# Designing a nanobody against the bacterial toxin RelE

The target is RelE, the toxin half of a bacterial toxin-antitoxin pair.

Target, RelE: MKLQYRPAAISDIGKPSDYIADVLKNRSAANRLKSKILAGVSLLGDNPYMGTPLSSRYDGVPEDIRFLVISKQLVFYKVTETGIEVIRVLDGRTDYLVHLFGAEEPE

Starting binder, a nanobody numbered straight along its chain: EVQLVESGGGQVETGGSLRLSCQASGSTSRIASMAWFRQRPGKEREFVATIEIKSGTATYGSSVKGRFTISRDNAKSTVYLQMNSLKPEDTAVYYCYAQDFSDESWGQGTQVTVSS

Backbone model:
């Protein structure tokens, strides 16, 4: 299946890597994190349903959103007719539902 | 926190069968899915199978589909991998994996060796 990334997902992958490289001065660890995320996402091409439905835990979320956990990062994605669409990559220790859904409704 | 303990590995001849078990302990009610991965010497970790704990829906990697079966016993917090028609290419360390909505857990691995 074809892999596609939303622009926000590309940015999500880059931000933690930039922090590790630039602030923590550890380019090797930054590269490893990015590589782990990309390698994990690449498995979805042949295994689109290996992630867990978000609706298995939360009411009121879209039924077609799944997630995969890689090094405490949640990769949110959909299985579409043409392939895999990566929506966001968010830290599982944060308020990720707000980041995933709440950007449309400022309060 | 979730701890995973694999068992059932060993040596078997080509064409033989083995059944792996993985028992989860700790915060097991939060587990959304459990899976098996494997790593051959010098190769990257490869997806084998996953099962959604609530629904029982299973998904398989292409190299094992039709030969391996993942199943669960929720009362024992345990998943199984039945491996049939084993080939030398199946020789690897098999890792149990669990994920919830915050983190992932891995077992220490169990060796499977398939002799020709």

Everything that follows, structures and outcomes alike, was computed by a structural model and never measured, so treat each effect as likely but unverified.

## T to V at position 50, Q to I at position 99

The first round made two changes to the starting nanobody: T to V at position 50, in CDR2, and Q to I at position 99, in CDR3. Together they were predicted to be harmful, and the starting design stayed as the parent. Both replaced a polar side chain with a greasy, branched one. The model could not settle on a placement for the binder before or after, so there were no dependable contacts to explain the drop. Nor can we say which change did the damage.

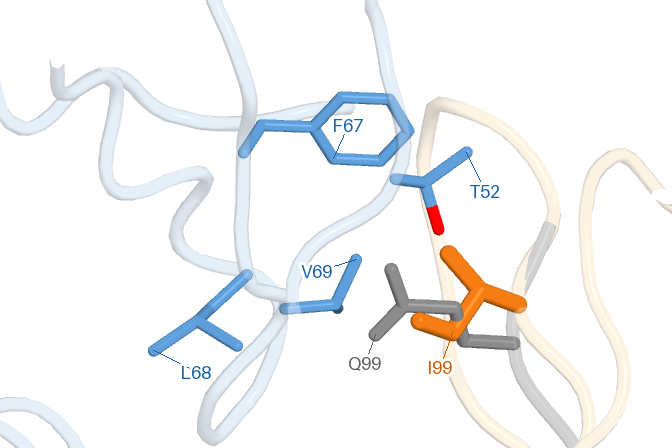
Close-up of Q to I at position 99, with the old side chain in gray, the new one in orange and the target's T52, F67, L68 and V69 in blue. Throughout, dashed lines are the polar contacts of just the one model drawn; the discussion ignores those that don't recur across predictions.

## F to W at position 101

Next came a single change in CDR3, F to W at position 101. It was expected to give a weaker binder than the parent, so F101 stayed. Tryptophan keeps the aromatic character of phenylalanine but is bulkier and adds a ring nitrogen. Extra size may have been unwelcome here, but that is only a guess: neither version had a trustworthy placement on the target.

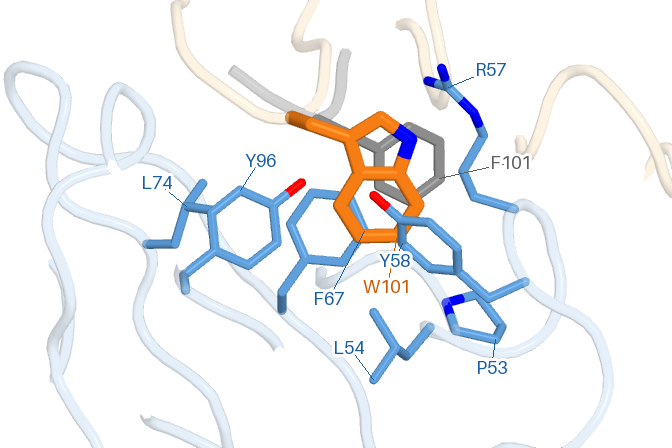
Close-up of F to W at position 101, with the target's P53, L54, R57, Y58, F67, L74 and Y96.

## S to T at position 102, E to T at position 104

Round three stayed in CDR3 and changed two residues, S to T at position 102 and E to T at position 104. The pair scored below the parent and was dropped. The first change added a methyl group to a small polar residue; the second removed a negative charge. Either could matter, but with no settled placement on either side of the comparison, the contacts cannot tell us which did.

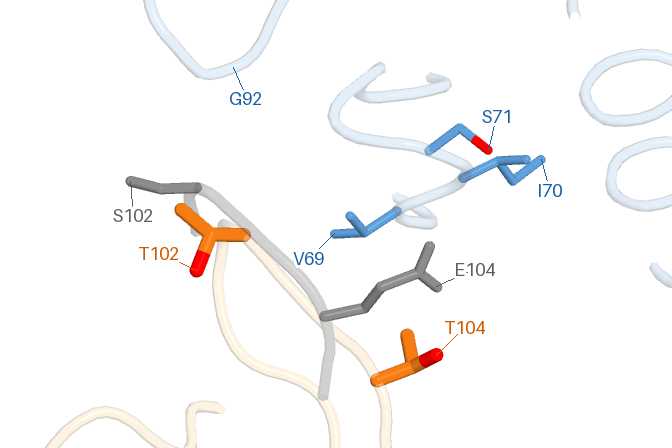
Close-up of S to T at position 102 and E to T at position 104, with the target's V69, I70, S71 and G92.

## T to V at position 28, S to G at position 55

Here one change fell in CDR1, T to V at position 28, and the other in CDR2, S to G at position 55. The combination was predicted to be deleterious, and the starting sequence remained the parent. Valine gave up a hydroxyl for a methyl, while glycine removed a side chain altogether and tends to make a loop more flexible. No reliable contact was modelled for either position, so the result went unexplained.

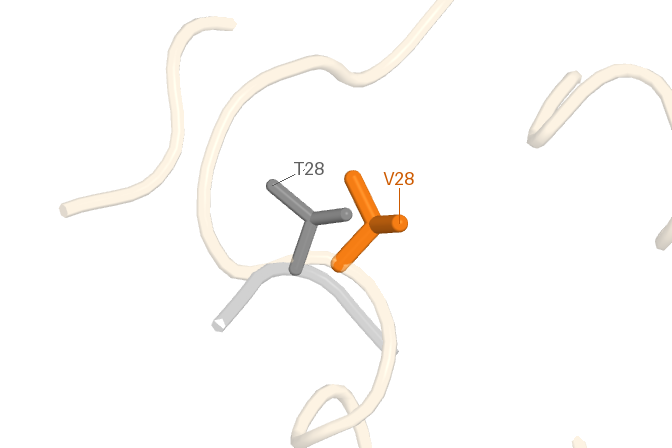
Close-up of T to V at position 28, where no target residue is close enough to be drawn.

## A to D at position 32, S to V at position 102

Round five paired A to D at position 32, in CDR1, with S to V at position 102, in CDR3. The modelled interface deteriorated, and neither change was kept. One put a negative charge where there had been a small neutral residue; the other swapped a small polar residue for a greasy one. The binder's position was still unresolved, so the two effects could not be separated.

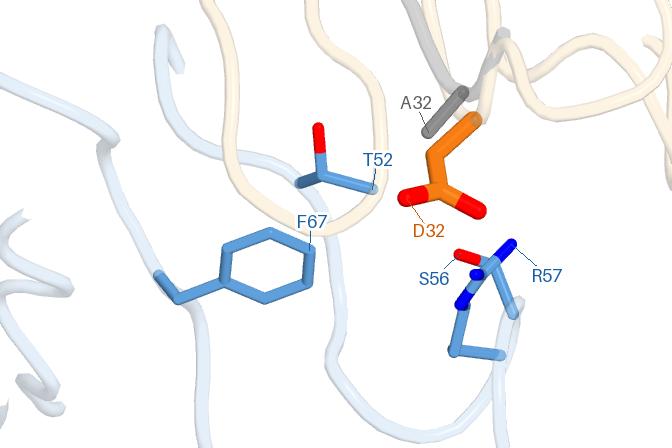
Close-up of A to D at position 32, with the target's T52, S56, R57 and F67.

## A to Q at position 32, S to I at position 102

The same two positions came up again, now as A to Q at position 32 and S to I at position 102. This version, too, was expected to be a weaker binder than the parent. Glutamine is longer than alanine and polar but uncharged, so charge at position 32 cannot be the whole story across these two rounds. Position 102 had now been changed three times, always to something larger and always in company. The contacts again offered no explanation.

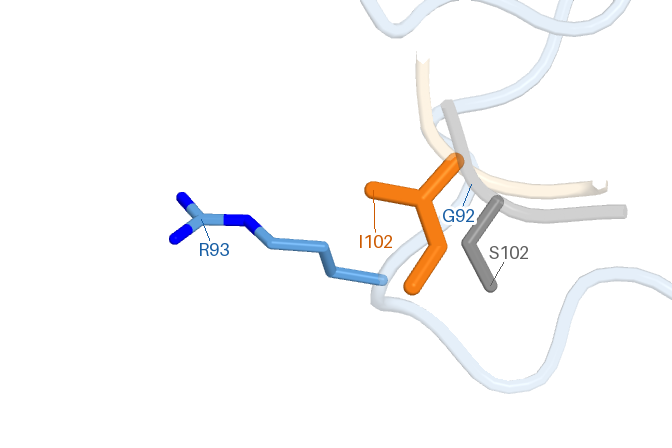
Close-up of S to I at position 102, with the target's G92 and R93.

## T to F at position 50, F to Y at position 101

Round seven changed T to F at position 50, in CDR2, and F to Y at position 101, in CDR3. The pair was predicted to be strongly beneficial, scoring far above the parent, and both changes were carried forward.

For the first time the model placed the binder with confidence. F50 rested against the target's M50 and G51. Y101 lay against the target's R57 and F67, while its backbone hydrogen-bonded to Y96. A plausible reading is that two aromatic side chains gave the binder a better grip on a partly greasy surface. The changes arrived together, so neither can claim the gain alone.

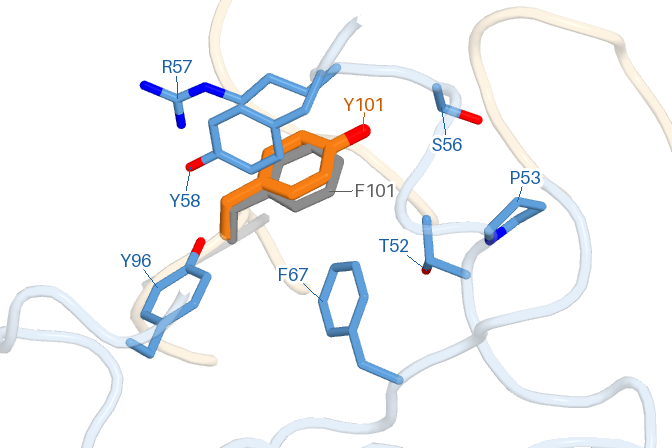
Close-up of F to Y at position 101, with the target's T52, P53, S56, R57, Y58, F67 and Y96.

## E to K at position 52, Y to Q at position 101

Against that new parent, E to K at position 52, in CDR2, was tried with Y to Q at position 101, in CDR3. The result was predicted to be severely harmful, and the parent stood.

Before the changes, E52 sat against the target's P53 and hydrogen-bonded to S56, and Y101 covered R57 and F67. Afterwards the confident placement was gone. Lysine reversed the charge in a region that includes the target's positive R57 and R66, and glutamine removed an aromatic ring. Either loss could plausibly hurt; this round does not divide the blame.

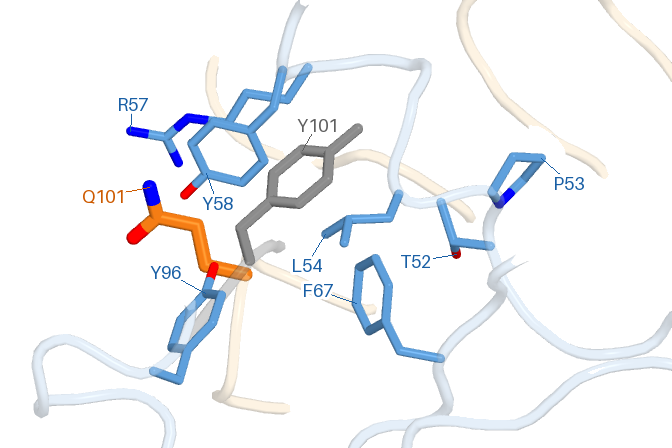
Close-up of Y to Q at position 101, laid onto the parent's placement, with the target's T52, P53, L54, R57, Y58, F67 and Y96.

## Q to Y at position 99, S to D at position 102

Two CDR3 residues changed next, Q to Y at position 99 and S to D at position 102. This design scored far below the parent and was set aside.

In the parent, the side chain of Q99 hydrogen-bonded to the target's T52 and to the backbone of F67 and V69, and also lay against V69. S102 hydrogen-bonded to the backbone of G92. With both replaced, no dependable placement survived. Both newcomers are larger than what they replaced, so crowding is a reasonable suspicion, though not one this paired test can pin to either position.

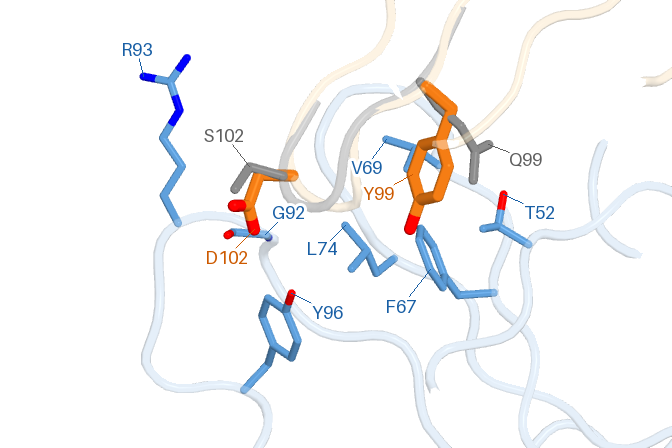
Close-up of Q to Y at position 99 and S to D at position 102, laid onto the parent's placement, with the target's T52, F67, V69, L74, G92, R93 and Y96.

## T to Y at position 59

Round ten was a single change at the edge of CDR2, T to Y at position 59. Made alone on this parent, it was predicted to be highly deleterious, and T59 stayed.

T59 had touched the target's Y49 and hydrogen-bonded to its backbone. With tyrosine, the model lost its confident placement. The much larger side chain may not have been accommodated in this particular background, but no contacts remained to show why.

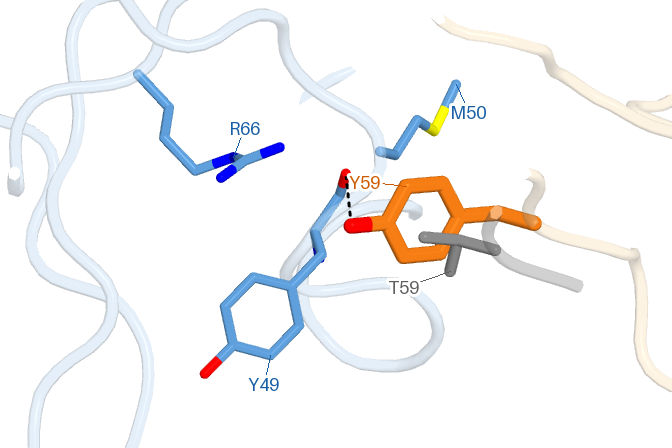
Close-up of T to Y at position 59, with the target's Y49, M50 and R66.

## F to T at position 50, Q to M at position 99

The next design returned position 50 from F to T and changed Q to M at position 99. It was predicted to be essentially neutral, and the parent was kept.

T50 still touched the target's M50 but lost G51. M99 gave up the hydrogen bonds made by Q99 and lay instead against G51, T52, F67, L68 and V69. Elsewhere, E52 exchanged its hydrogen bond to S56 for a salt bridge with R66, and E104 lost one to the backbone of K72. Broader greasy contact may have made up for the lost polar ones. The even score does not show that either change would be harmless alone.

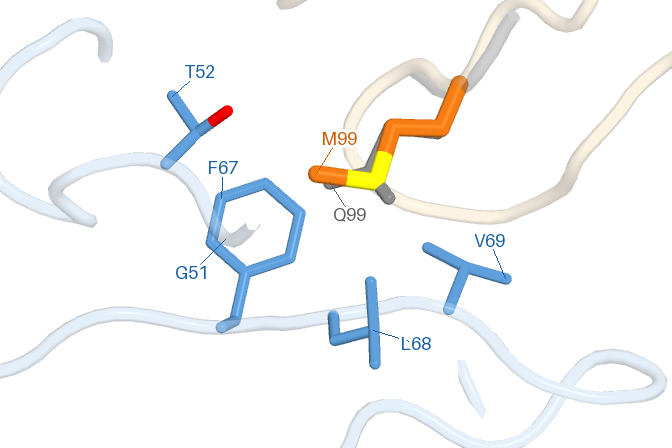
Close-up of Q to M at position 99, with the target's G51, T52, F67, L68 and V69.

## Y to M at position 101

Round twelve tested position 101 by itself, Y to M. It was expected to be a far weaker binder, so Y101 remained.

Tyrosine had been lying against the target's R57 and F67, with its backbone bonded to Y96. Methionine is greasy and fairly long, yet the confident placement disappeared. That suggests greasy bulk is no substitute here for tyrosine's aromatic ring and hydroxyl, and this time no second change clouds the comparison.

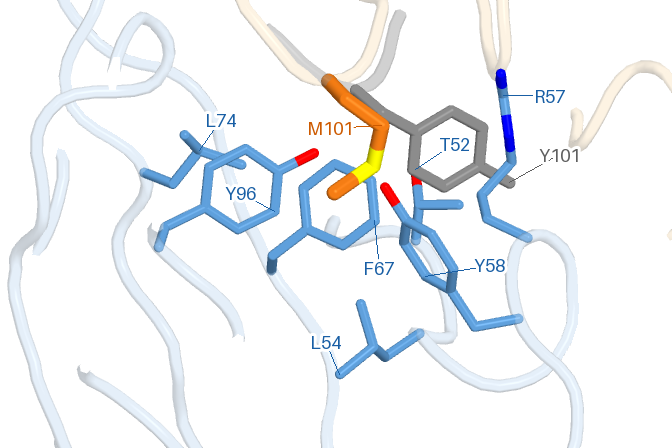
Close-up of Y to M at position 101, with the target's T52, L54, R57, Y58, F67, L74 and Y96.

## E to D at position 104

Another lone CDR3 change followed, E to D at position 104. The modelled interface improved, and D104 joined the parent.

E104 had touched the target's V69 and hydrogen-bonded to the backbone of S71 and K72. D104 kept all of that and added contact with I70. Around it, E52 traded its bond to S56 for a salt bridge with R66, and Y101 picked up a hydrogen bond to S56. The shorter acid, with its charge intact, seems to have suited this strand and loop slightly better, perhaps helped by those shifts nearby.

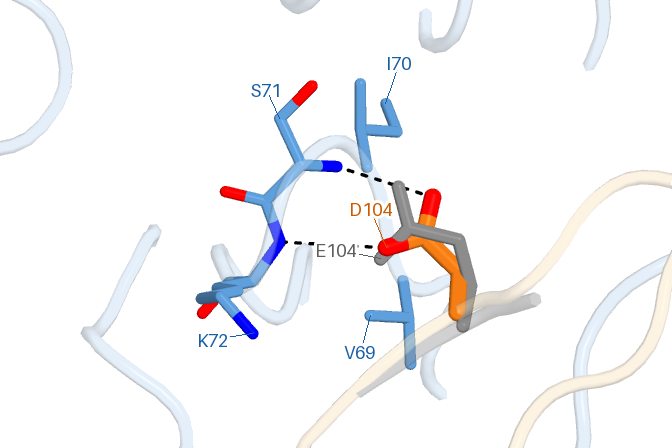
Close-up of E to D at position 104, with the target's V69, I70, S71 and K72.

## S to N at position 33, Y to I at position 97

Working from the D104 parent, this round changed S to N at position 33, in CDR1, and Y to I at position 97, in CDR3. Together they were predicted to be very harmful and went no further.

S33 had hydrogen-bonded to the target's T52, and the side chain of Y97 to the backbone of V69. The new design had no confident placement. Isoleucine cannot make a side-chain hydrogen bond, and asparagine is larger than serine; either could have contributed.

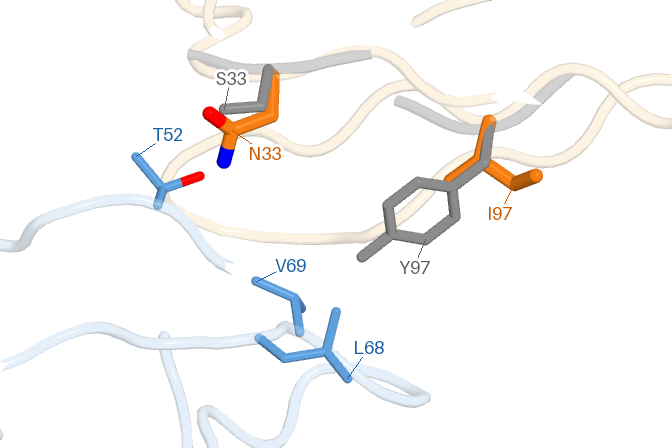
Close-up of S to N at position 33 and Y to I at position 97, laid onto the parent's placement, with the target's T52, L68 and V69.

## F to L at position 50, S to L at position 102

Leucine then went in twice, F to L at position 50 and S to L at position 102. The design scored far below the parent, which was retained.

F50 had covered the target's M50 and G51, and S102 had touched G92 and hydrogen-bonded to its backbone. Both sets of contacts vanished along with the confident placement. Leucine is greasy but not aromatic, and at position 102 it is bulkier than serine and cannot hydrogen-bond through its side chain. The second swap looks the more costly on paper, but the test does not separate them.

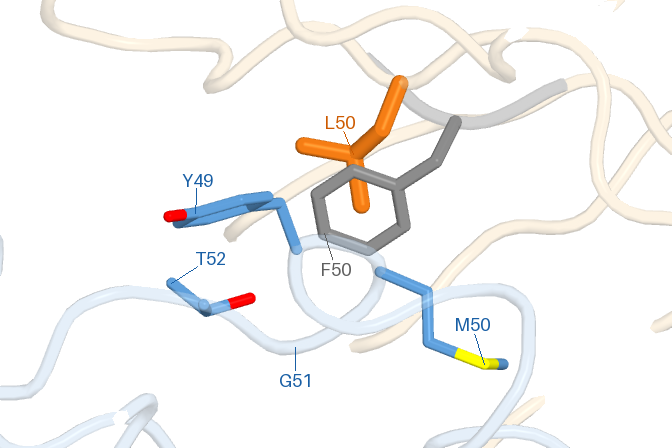
Close-up of F to L at position 50, with the target's Y49, M50, G51 and T52.

## R to E at position 30, T to Y at position 59

Position 59 returned, T to Y once more, now accompanied by R to E at position 30, in CDR1. This combination was predicted to be helpful, and both changes were carried forward.

R30 had made no steady contact; E30 formed a salt bridge with the target's R57, a natural match of opposite charges. Y59 reached N47, Y49 and M50, where T59 had touched only Y49. The same tyrosine had failed in round ten, but that parent lacked both E30 and D104. Its value therefore appears to depend on its surroundings, and we cannot say which difference rescued it.

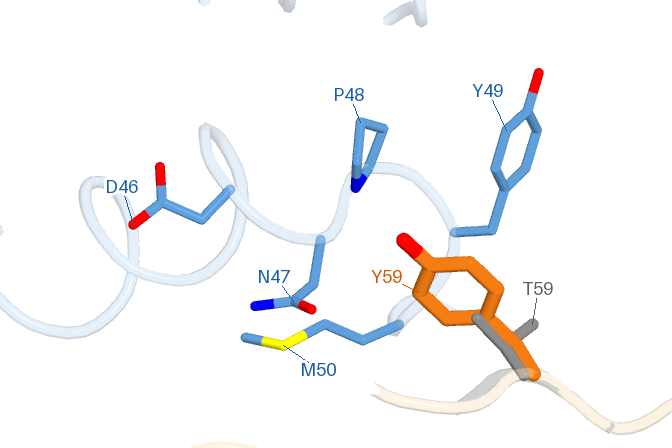
Close-up of T to Y at position 59, with the target's D46, N47, P48, Y49 and M50.

## Y to Q at position 97

Round seventeen changed Y to Q at position 97, in CDR3. It was predicted to be roughly neutral, and Y97 was kept.

Tyrosine had lain against the target's L68 and hydrogen-bonded to the backbone of V69; glutamine made only slight contact with V69. Salt bridging from E52 to R66 was lost, as were one hydrogen bond from Q99 and one from Y101. In return F50 touched T52, and E52 regained its bond to S56. Those gains may have offset part of the loss, though the contacts alone would have suggested a worse result.

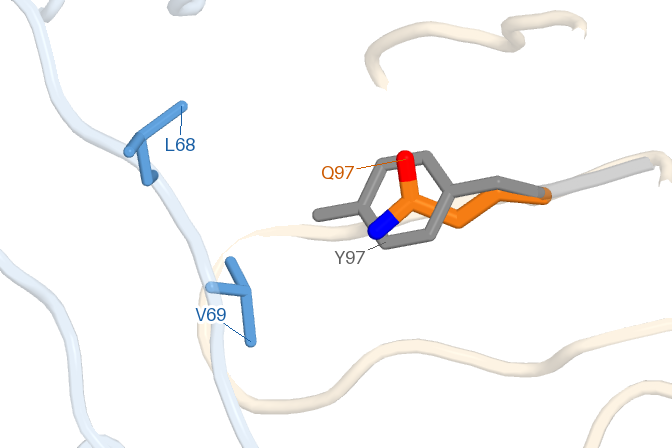
Close-up of Y to Q at position 97, with the target's L68 and V69.

## The best design

The best design was the parent left standing after that round. It carries E30, F50, Y59, Y101 and D104, and is predicted to be a far stronger binder than the start.

Final binder: EVQLVESGGGQVETGGSLRLSCQASGSTSEIASMAWFRQRPGKEREFVAFIEIKSGTAYYGSSVKGRFTISRDNAKSTVYLQMNSLKPEDTAVYYCYAQDYSDDSWGQGTQVTVSS

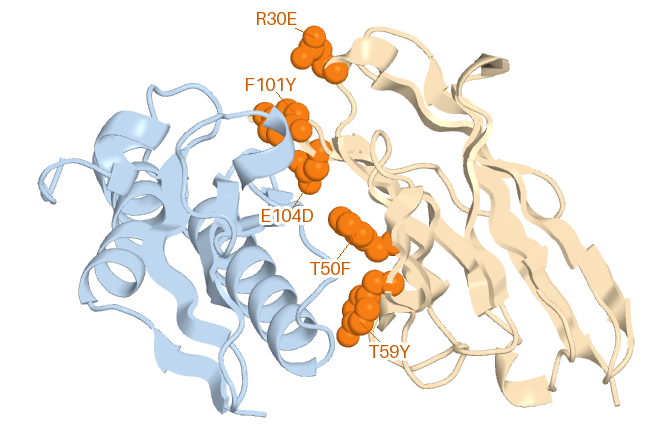
The whole final complex, with the target in pale blue, the binder in pale orange, and the side chains that differ from the start as orange spheres.

## What this target wants from a binder

The predictions favor a binder that sets aromatic side chains and negative charges against RelE's mix of greasy and positive surface. Position 101 is the clearest case: tyrosine suits R57 and F67, and methionine failed there on its own. Glutamine also failed, though in company.

At position 104, favor a short acid, which reaches the backbone of S71 and K72. Acids also fit at positions 30 and 52, near R57 and R66, and D103 pairs with K72 in the final model. Avoid putting lysine at 52, with the caution that it was only tested beside another damaging candidate.

Keep position 102 small and polar, next to G92. Every larger replacement lost ground, though always alongside a second change. Q99 makes useful polar contacts with T52 and the F67 strand; methionine was tolerated in one pairing, while isoleucine and tyrosine sat in designs that fell.

In CDR2, phenylalanine at 50 suits M50 and G51, but threonine came out even when paired with M99, so it is a preference rather than a rule. Tyrosine at 59 is favored only in the right background. At position 97, tyrosine makes the fuller contact, yet glutamine was predicted to cost little.